# Fitting a minibinder to a toprim domain protein

The binder covered a patch of helices, loops and a short stretch of strand on a toprim domain-containing protein from Streptosporangiaceae. Hydrophobic and polar side chains lie side by side on this surface.

Target sequence, possibly a single domain: MRGSPAEEYLTSRALTPDSIRSFQLGYVADSMPGHEPYAGRLAIPYLSPDRVTLQIRFRRIGDGDGAKYLTVPGDTPRPFNTRALELDSPIICICEGEMDAITATQAALPAIAIPGVSAWRKEWALALHQYDHVFVLADNDDKGQGKKLGETIAKHSDNVRIVLMPEGHDVNSFVQEHGSQALLEKVGINDQ

Starting binder, 63 residues: MLKLEDVPFKGKVLHVSIKKLRSKQLSGYMVHVILSNGDLYFFYGKTLEEAKRKAEEARRRNQ

This is the structural model for those sequences.
């Protein structure tokens, strides 16, 4: 990781050295034969609360060719950072992207990522009932995928609030521009 | 505290945790189970024994 394009990229996205270490973010410098599509990508491991790698998503760095994200064939969509669900907190935040969940975590918000509705299972709504508030921190892009995810989750739990980022922002870019305190205010924690 | 062998998904369980719920919305116990394939399950009960019983019942259905 140190001195890699991934470290430069993550630093430019305002991720701290502690977060890079804690989330075990990596870089695929070279790949073995048959793994060429992963080369040059950021490796994002999905860790259990006990720090066991459940799967890895591979994110393109920069404006290269190919899909923004790759997975290993056979992997199924699943939530990121599920250790946050084990914290004794009256709230939980749900982000669409892993970078956003890491950014919210740096702001001291307990956060998971659900990368698309296919990574959500309605049976998990019971776990959300334990919270006073569930905040879906929704990207504000032309596709509306974050808002759609929030609406899907809200069908199964009355304590869900969709917190839409300003136009053109996700959680990560919002915090880069406005700081972590602005995110806390937008969620409404400091307005109480 | 639950022991690993008390969880109904023997041999396939990667992680188990138990959370005592003290929120305004829901009190009781939540059992979190992650299987070796990464699948995530939650089992709720007003008592720990109820939550454990639900987890055992679900294990039998998934065998």
């Amino acid at each position: 990781m140190r001195g890699s394009p991934a470290e430069e990229y993550l630093t430019s996205r305002a991720l701290t050295p502690d977060s890079i270490r804690s989330f075990q973010l990596g870089y695929v410098a070279d790949s073995m034969p048959g793994h060429e599509p992963y080369a040059g990508r950021l490796a994002i491991p999905y860790l259990s609360p006990d720090r066991v790698t459940l799967q890895i998503r591979f994110r393109r760095i920069g404006d290269g060719d190919g899909a923004k994200y790759l997975t290993v064939p056979g992997d199924t969509p699943r939530p990121f950072n599920t250790r946050a669900l084990e914290l004794d907190s009256p709230i939980i935040c749900i982000c669409e992207g892993e970078m956003d969940a890491i950014t919210a975590t740096q702001a001291a918000l307990p956060a998971i990522a659900i990368p698309g509705v296919s990574a959500w299972r309605k049976e998990w709504a019971l776990a959300l009932h334990q919270y006073d508030h569930v905040f879906v921190l929704a990207d504000n892009d032309d596709k509306g995928q974050g808002k759609k995810l929030g609406e899907t989750i809200a069908k199964h739990s009355d304590n869900v609030r969709i917190v839409l980022m300003p136009e053109g922002h996700d959680v990560n870019s919002f915090v880069q521009e406005h700081g972590s305190q602005a995110l806390l205010e937008k969620v409404g924690i400091n307005d109480q | 505290m639950l022991k690993l062998e008390d969880v109904p998904f023997k041999g396939k369980v990667l992680h188990v945790s138990i959370k005592k719920l003290r929120s305004k919305q829901l009190s009781g116990y939540m059992v979190h189970v992650i299987l070796s394939n990464g699948d995530l399950y939650f089992f709720y009960g007003k008592t720990l024994e109820e939550a454990k019983r639900k987890a055992e019942e679900a294990r039998r259905r998934n065998q």

The binder's first strand ran past target P49, D50 and E86, while its second and third covered L54, L85, W124 and L126. Its loops reached target R78 and the segment from H129 to D132. All structures and binding effects here are computational predictions, presumably sensible but not measured.

## 1. G38W

Predicted affinity fell sharply with G38W. The glycine, in the binder's third strand, had made a backbone hydrogen bond to target R78. The variant could not be placed reliably, perhaps because an indole is too bulky for so close an approach.

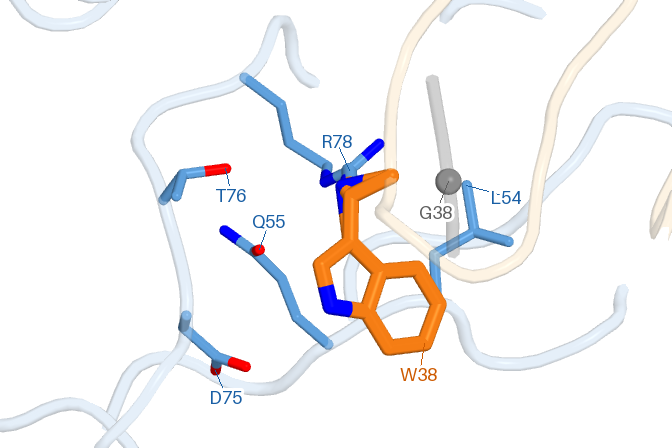
G38W near target L54, Q55 and R78, with the old residue gray, the new one orange and target residues blue. Throughout, dashed lines are the polar contacts of just the one model drawn; the description keeps to bonds found in a majority of the models.

## 2. K19H+K24Y

K19H+K24Y ranked lower than the starting design. In the first strand, binder K19 had hydrogen-bonded to target Q130 and the backbone of L85 and L87, while loop residue K24 had met target D132. The new binding mode was uncertain, and either mutation could have been responsible.

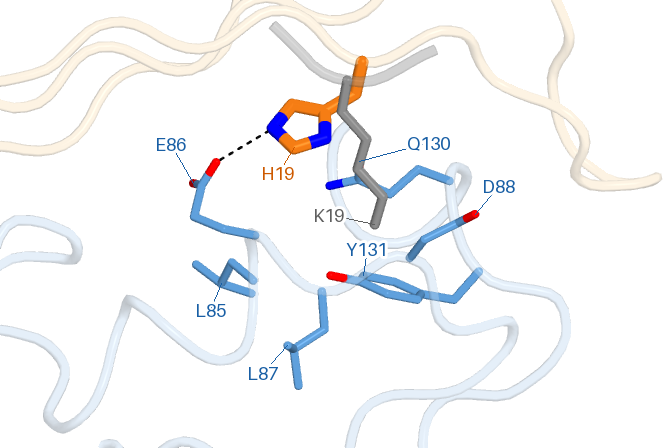
K19H beside target L85, E86, L87 and Q130.

## 3. I34V+N37L

The predicted effect of I34V+N37L was strongly negative. Binder I34, in the second strand, had rested against target P49 and L54, and the backbone of loop residue N37 had bonded to target R78. No dependable complex emerged. Valine may have underfilled the hydrophobic contact, or leucine may have distorted the turn.

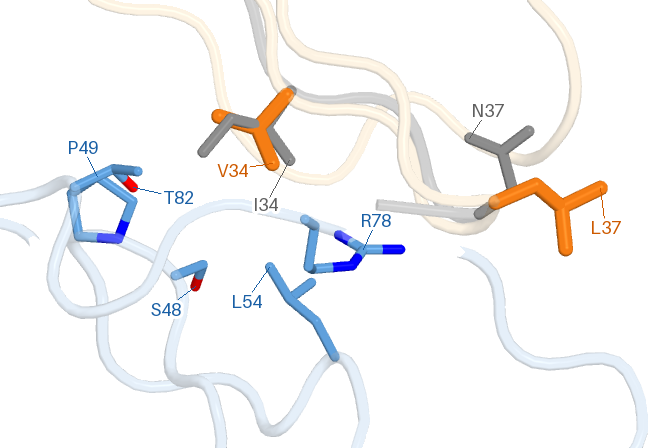
I34V+N37L with target P49, L54 and R78.

## 4. L26V+F42W

L26V+F42W was predicted to weaken binding greatly. The binder's loop residue L26 had touched target H129, and F42, in the third strand, had sat against target L85, W124 and A127. Tryptophan might crowd that site, but the variant's placement was unreliable and the mutations were not separated.

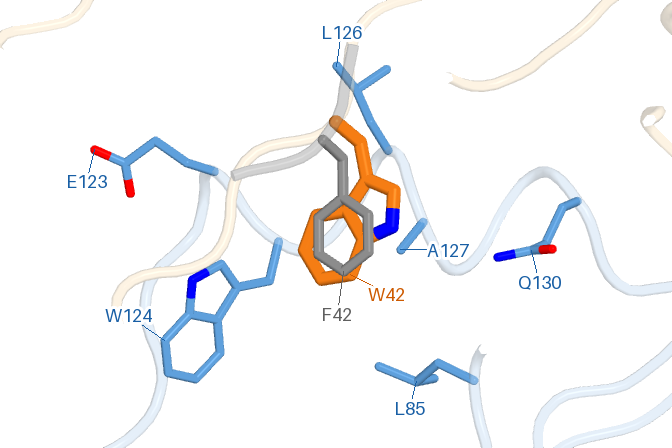
F42W among target L85, W124 and A127.

## 5. I34A+F42V

I34A+F42V ranked far lower. Both mutations shortened hydrophobic side chains, which had faced target P49 and L54 in one case and L85, W124 and A127 in the other. With no trustworthy new arrangement, loss of buried surface is only a plausible explanation.

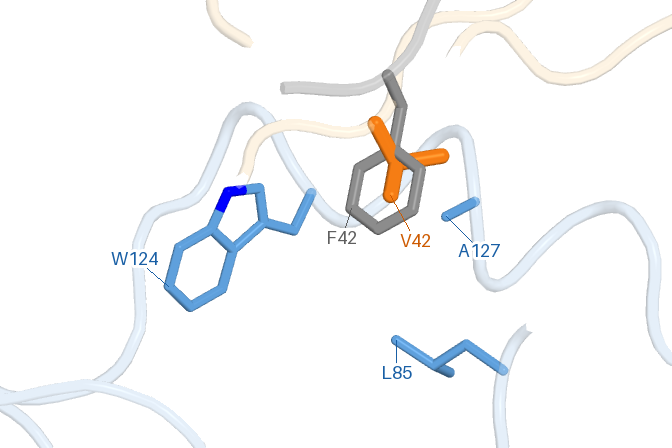
F42V, laid onto the earlier pose, near target L85, W124 and A127.

## 6. K19W

K19W was predicted to be highly deleterious, and the binder's position became uncertain. Lysine can offer a flexible amine to backbone carbonyls, and a rigid indole probably could not reproduce its bonds to target L85 and L87.

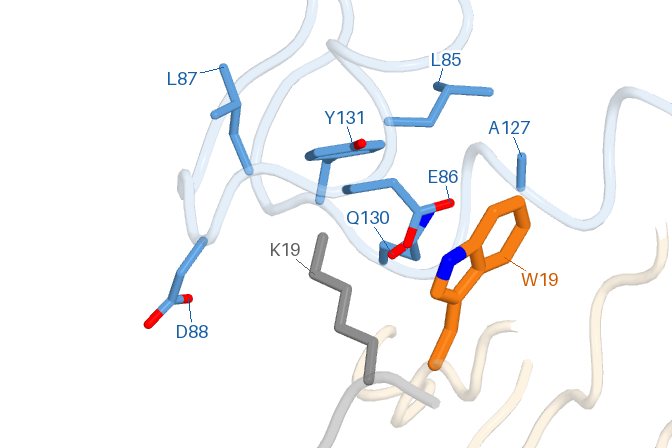
K19W near target L85, L87, Q130 and Y131.

## 7. G38L

With G38L, predicted affinity fell. Leucine touched target L54, Q55 and R78, and binder D39 gained a salt bridge to target R121. However, the glycine's backbone bond to R78 disappeared, as did contacts from binder L14 to target V52 and binder K24 to target D132. Making room for a side chain apparently cost contacts elsewhere.

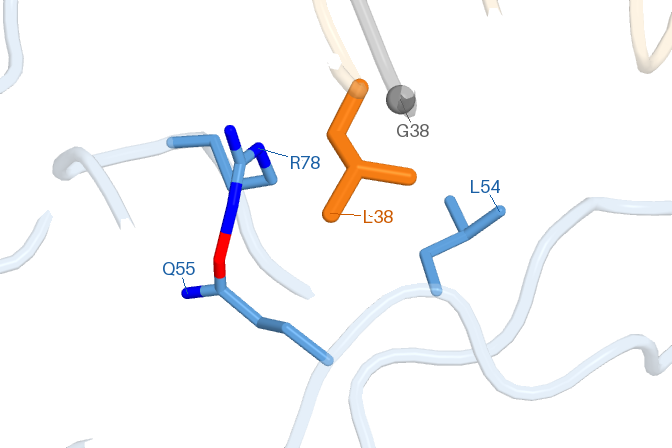
G38L against target L54, Q55 and R78.

## 8. L40A

L40A had a large negative predicted effect. Binder L40, in the third strand, had met target W124 through both packing and a backbone hydrogen bond. Alanine could in principle keep that bond, so the missing side chain is the likelier cause, although no clear binding mode remained to inspect.

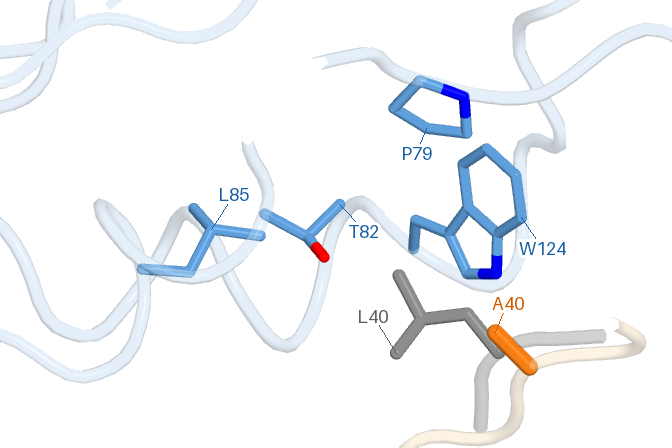
L40A near target P79, L85 and W124.

## 9. L26I

L26I was predicted to weaken binding. Isoleucine still touched target H129 and added Q130, but binder K19 and Q25 lost their packing against target E86 and Y131, respectively. These exchanges do not clearly explain the drop. The starting sequence remained the best design so far.

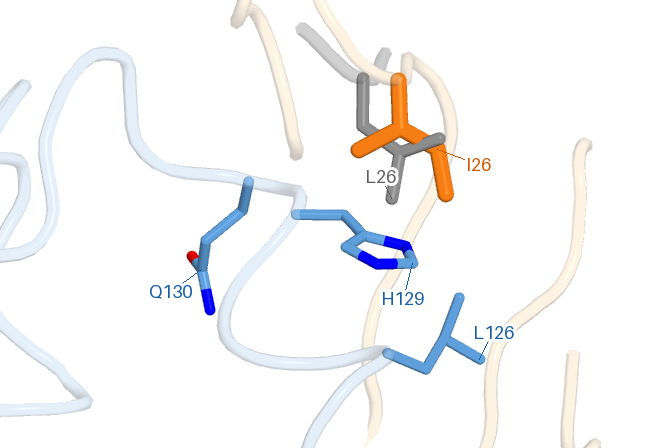
L26I beside target L126, H129 and Q130.

## 10. G11A+S23T

Predicted affinity rose with G11A+S23T, and both loop mutations were carried forward. Binder position 11 made no lasting target contact before or after. Where S23 had hydrogen-bonded to the backbone of target Q130, threonine lay against Q130 and Y131. Binder Q25 also gained target H129 and N159, while K19 lost its bond to Q130. The extra methyl may have resettled the loop, but neither mutation was tested alone.

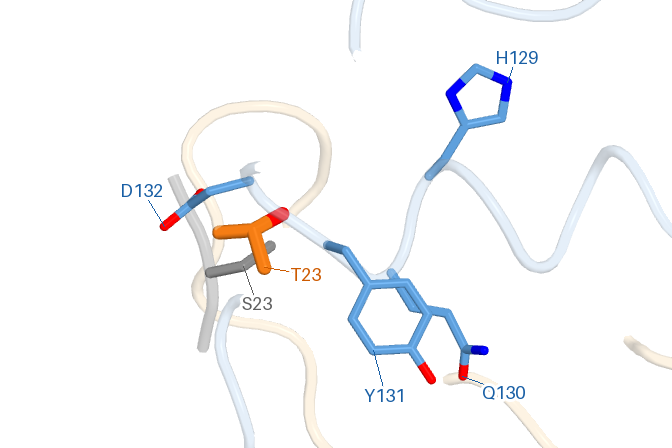
S23T alongside target H129, Q130 and Y131.

## 11. R22K+Y44L

R22K+Y44L ranked far lower than the best design so far. The binder's loop residue R22 had only grazed target D88, and Y44, in the third strand, had leaned on target L126. The variant could not be positioned with confidence, and those modest contacts hardly explain so large a loss.

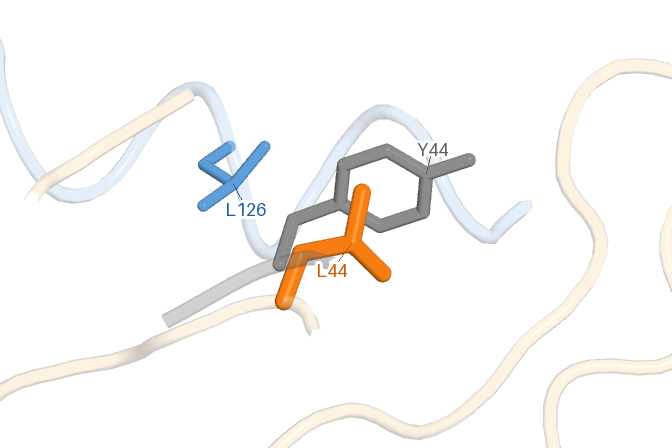
Y44L next to target L126.

## 12. H15F+Y44H

H15F+Y44H was predicted to be beneficial, and both were kept. In the first strand, phenylalanine stayed against target P49, D50 and E86 but gave up histidine's hydrogen bonds to the acids. Binder H32 gained a bond to E86, and H44 retained the contact with target L126. A nonpolar ring may suit the proline, though the credit cannot be divided.

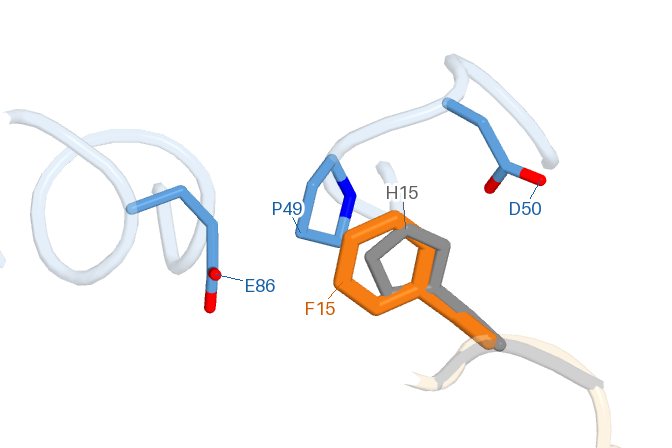
H15F against target P49, D50 and E86.

## 13. K54L

K54L ranked higher and joined the best design so far. Neither residue at this position in the binder's helix had a persistent target contact. Elsewhere, binder M1, L21 and R22 gained contacts with target L126, H129 and P90, respectively, while T23 lost its packing against target Q130 and Y131. The effect was presumably indirect, perhaps through better packing within the binder.

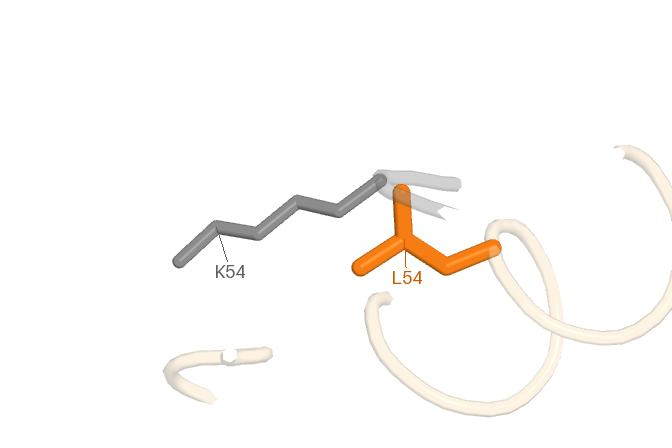
K54L, with no target residue close enough to draw.

## 14. T23S+M30V

T23S+M30V was predicted to be neutral and was not retained. Serine preserved threonine's hydrogen bonds and packing with target H129, suggesting that the methyl was dispensable here. Valine, in the second strand, kept target L126 and Q130 but no longer reached A127. Binder K19 switched from the backbone of target L85 and L87 to that of E86.

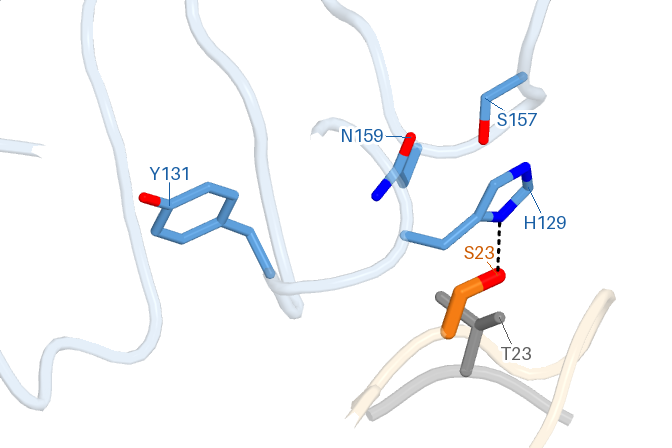
T23S near target H129, Y131 and N159.

## 15. F15W

F15W left predicted affinity about the same, so phenylalanine stayed. The indole covered the same target residues, P49, D50 and E86, and added a hydrogen bond to E86. That bond may have done little more than replace one to water.

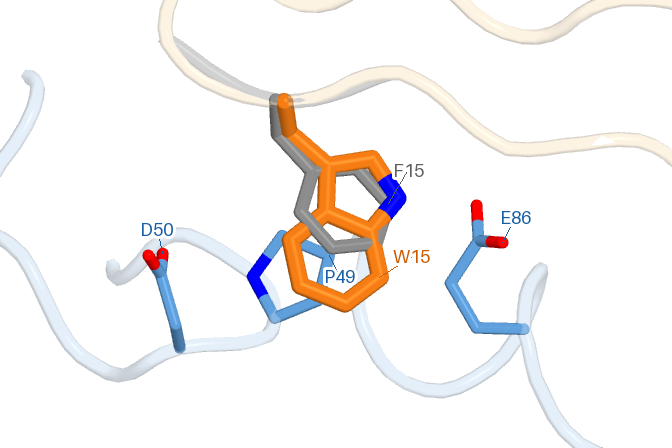
F15W beside target P49, D50 and E86.

## 16. K19E+I34V

Predicted affinity fell steeply with K19E+I34V, and no reliable complex was obtained. Glutamate's carboxylate cannot donate lysine's hydrogen bonds to the backbone of target L85 and L87, and target E86 may repel it. The shorter valine opposite target P49 and L54 could also have contributed.

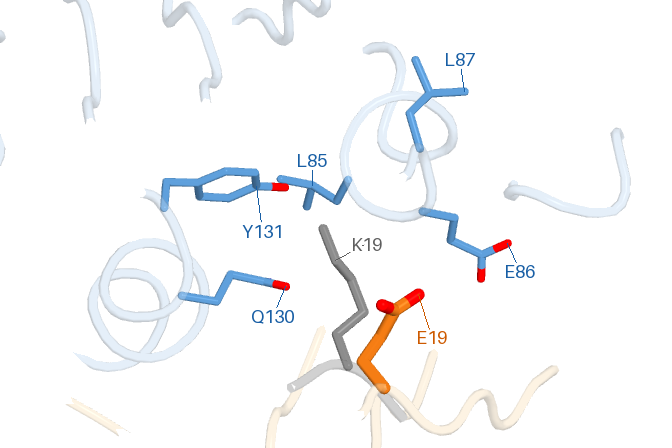
K19E near target L85, E86 and L87.

## 17. R22Q+G38S

R22Q+G38S was predicted to be strongly deleterious. By now binder R22 lay against target P90, Q130 and Y131, with a salt bridge to D132 and a backbone bond to H129. Glutamine merely brushed target D88, while serine pressed against target L54 and R78. The binder shifted, and its T23 lost hydrogen bonds to target H129. Either the lost charge or crowding at position 38 could have moved it.

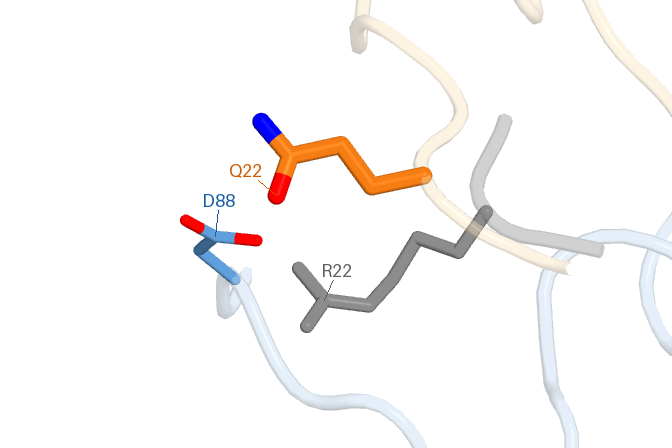
R22Q near target D88, with the old binder laid onto the new pose.

## The final design

The best design overall carried G11A+H15F+S23T+Y44H+K54L. It ranked far higher than the start, and its interface was predicted with confidence.

Final sequence: MLKLEDVPFKAKVLFVSIKKLRTKQLSGYMVHVILSNGDLYFFHGKTLEEAKRLAEEARRRNQ

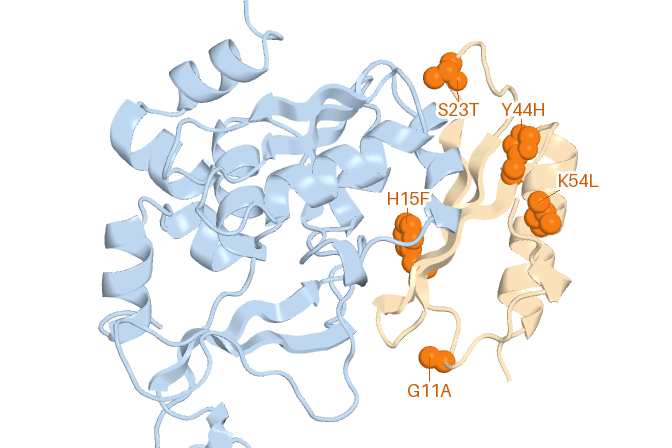
The final complex, with the target pale blue, the binder pale orange and the mutated side chains as orange spheres.

## What this target wants

The predictions favored a binder sheet with well-fitted hydrophobic side chains: I34 against target P49 and L54, L40 against P79 and W124, and F42 against W124 and A127. Every variant that resized them ranked far lower, although only L40 was tested alone. Binder position 15 accepted either phenylalanine or tryptophan over target P49.

Among polar contacts, the predictions favored binder K19 as a donor to the target backbone. The final model also placed binder S17 and H32 on target E86, binder R22 on target D132, and a small hydroxyl residue at binder position 23 on target H129. Leucine was preferred to isoleucine at binder position 26, and to lysine at 54, away from the interface.

The predictions argued against adding a side chain at binder G38, putting an aromatic or acidic residue at 19, or trimming the hydrophobic residues that cover target W124.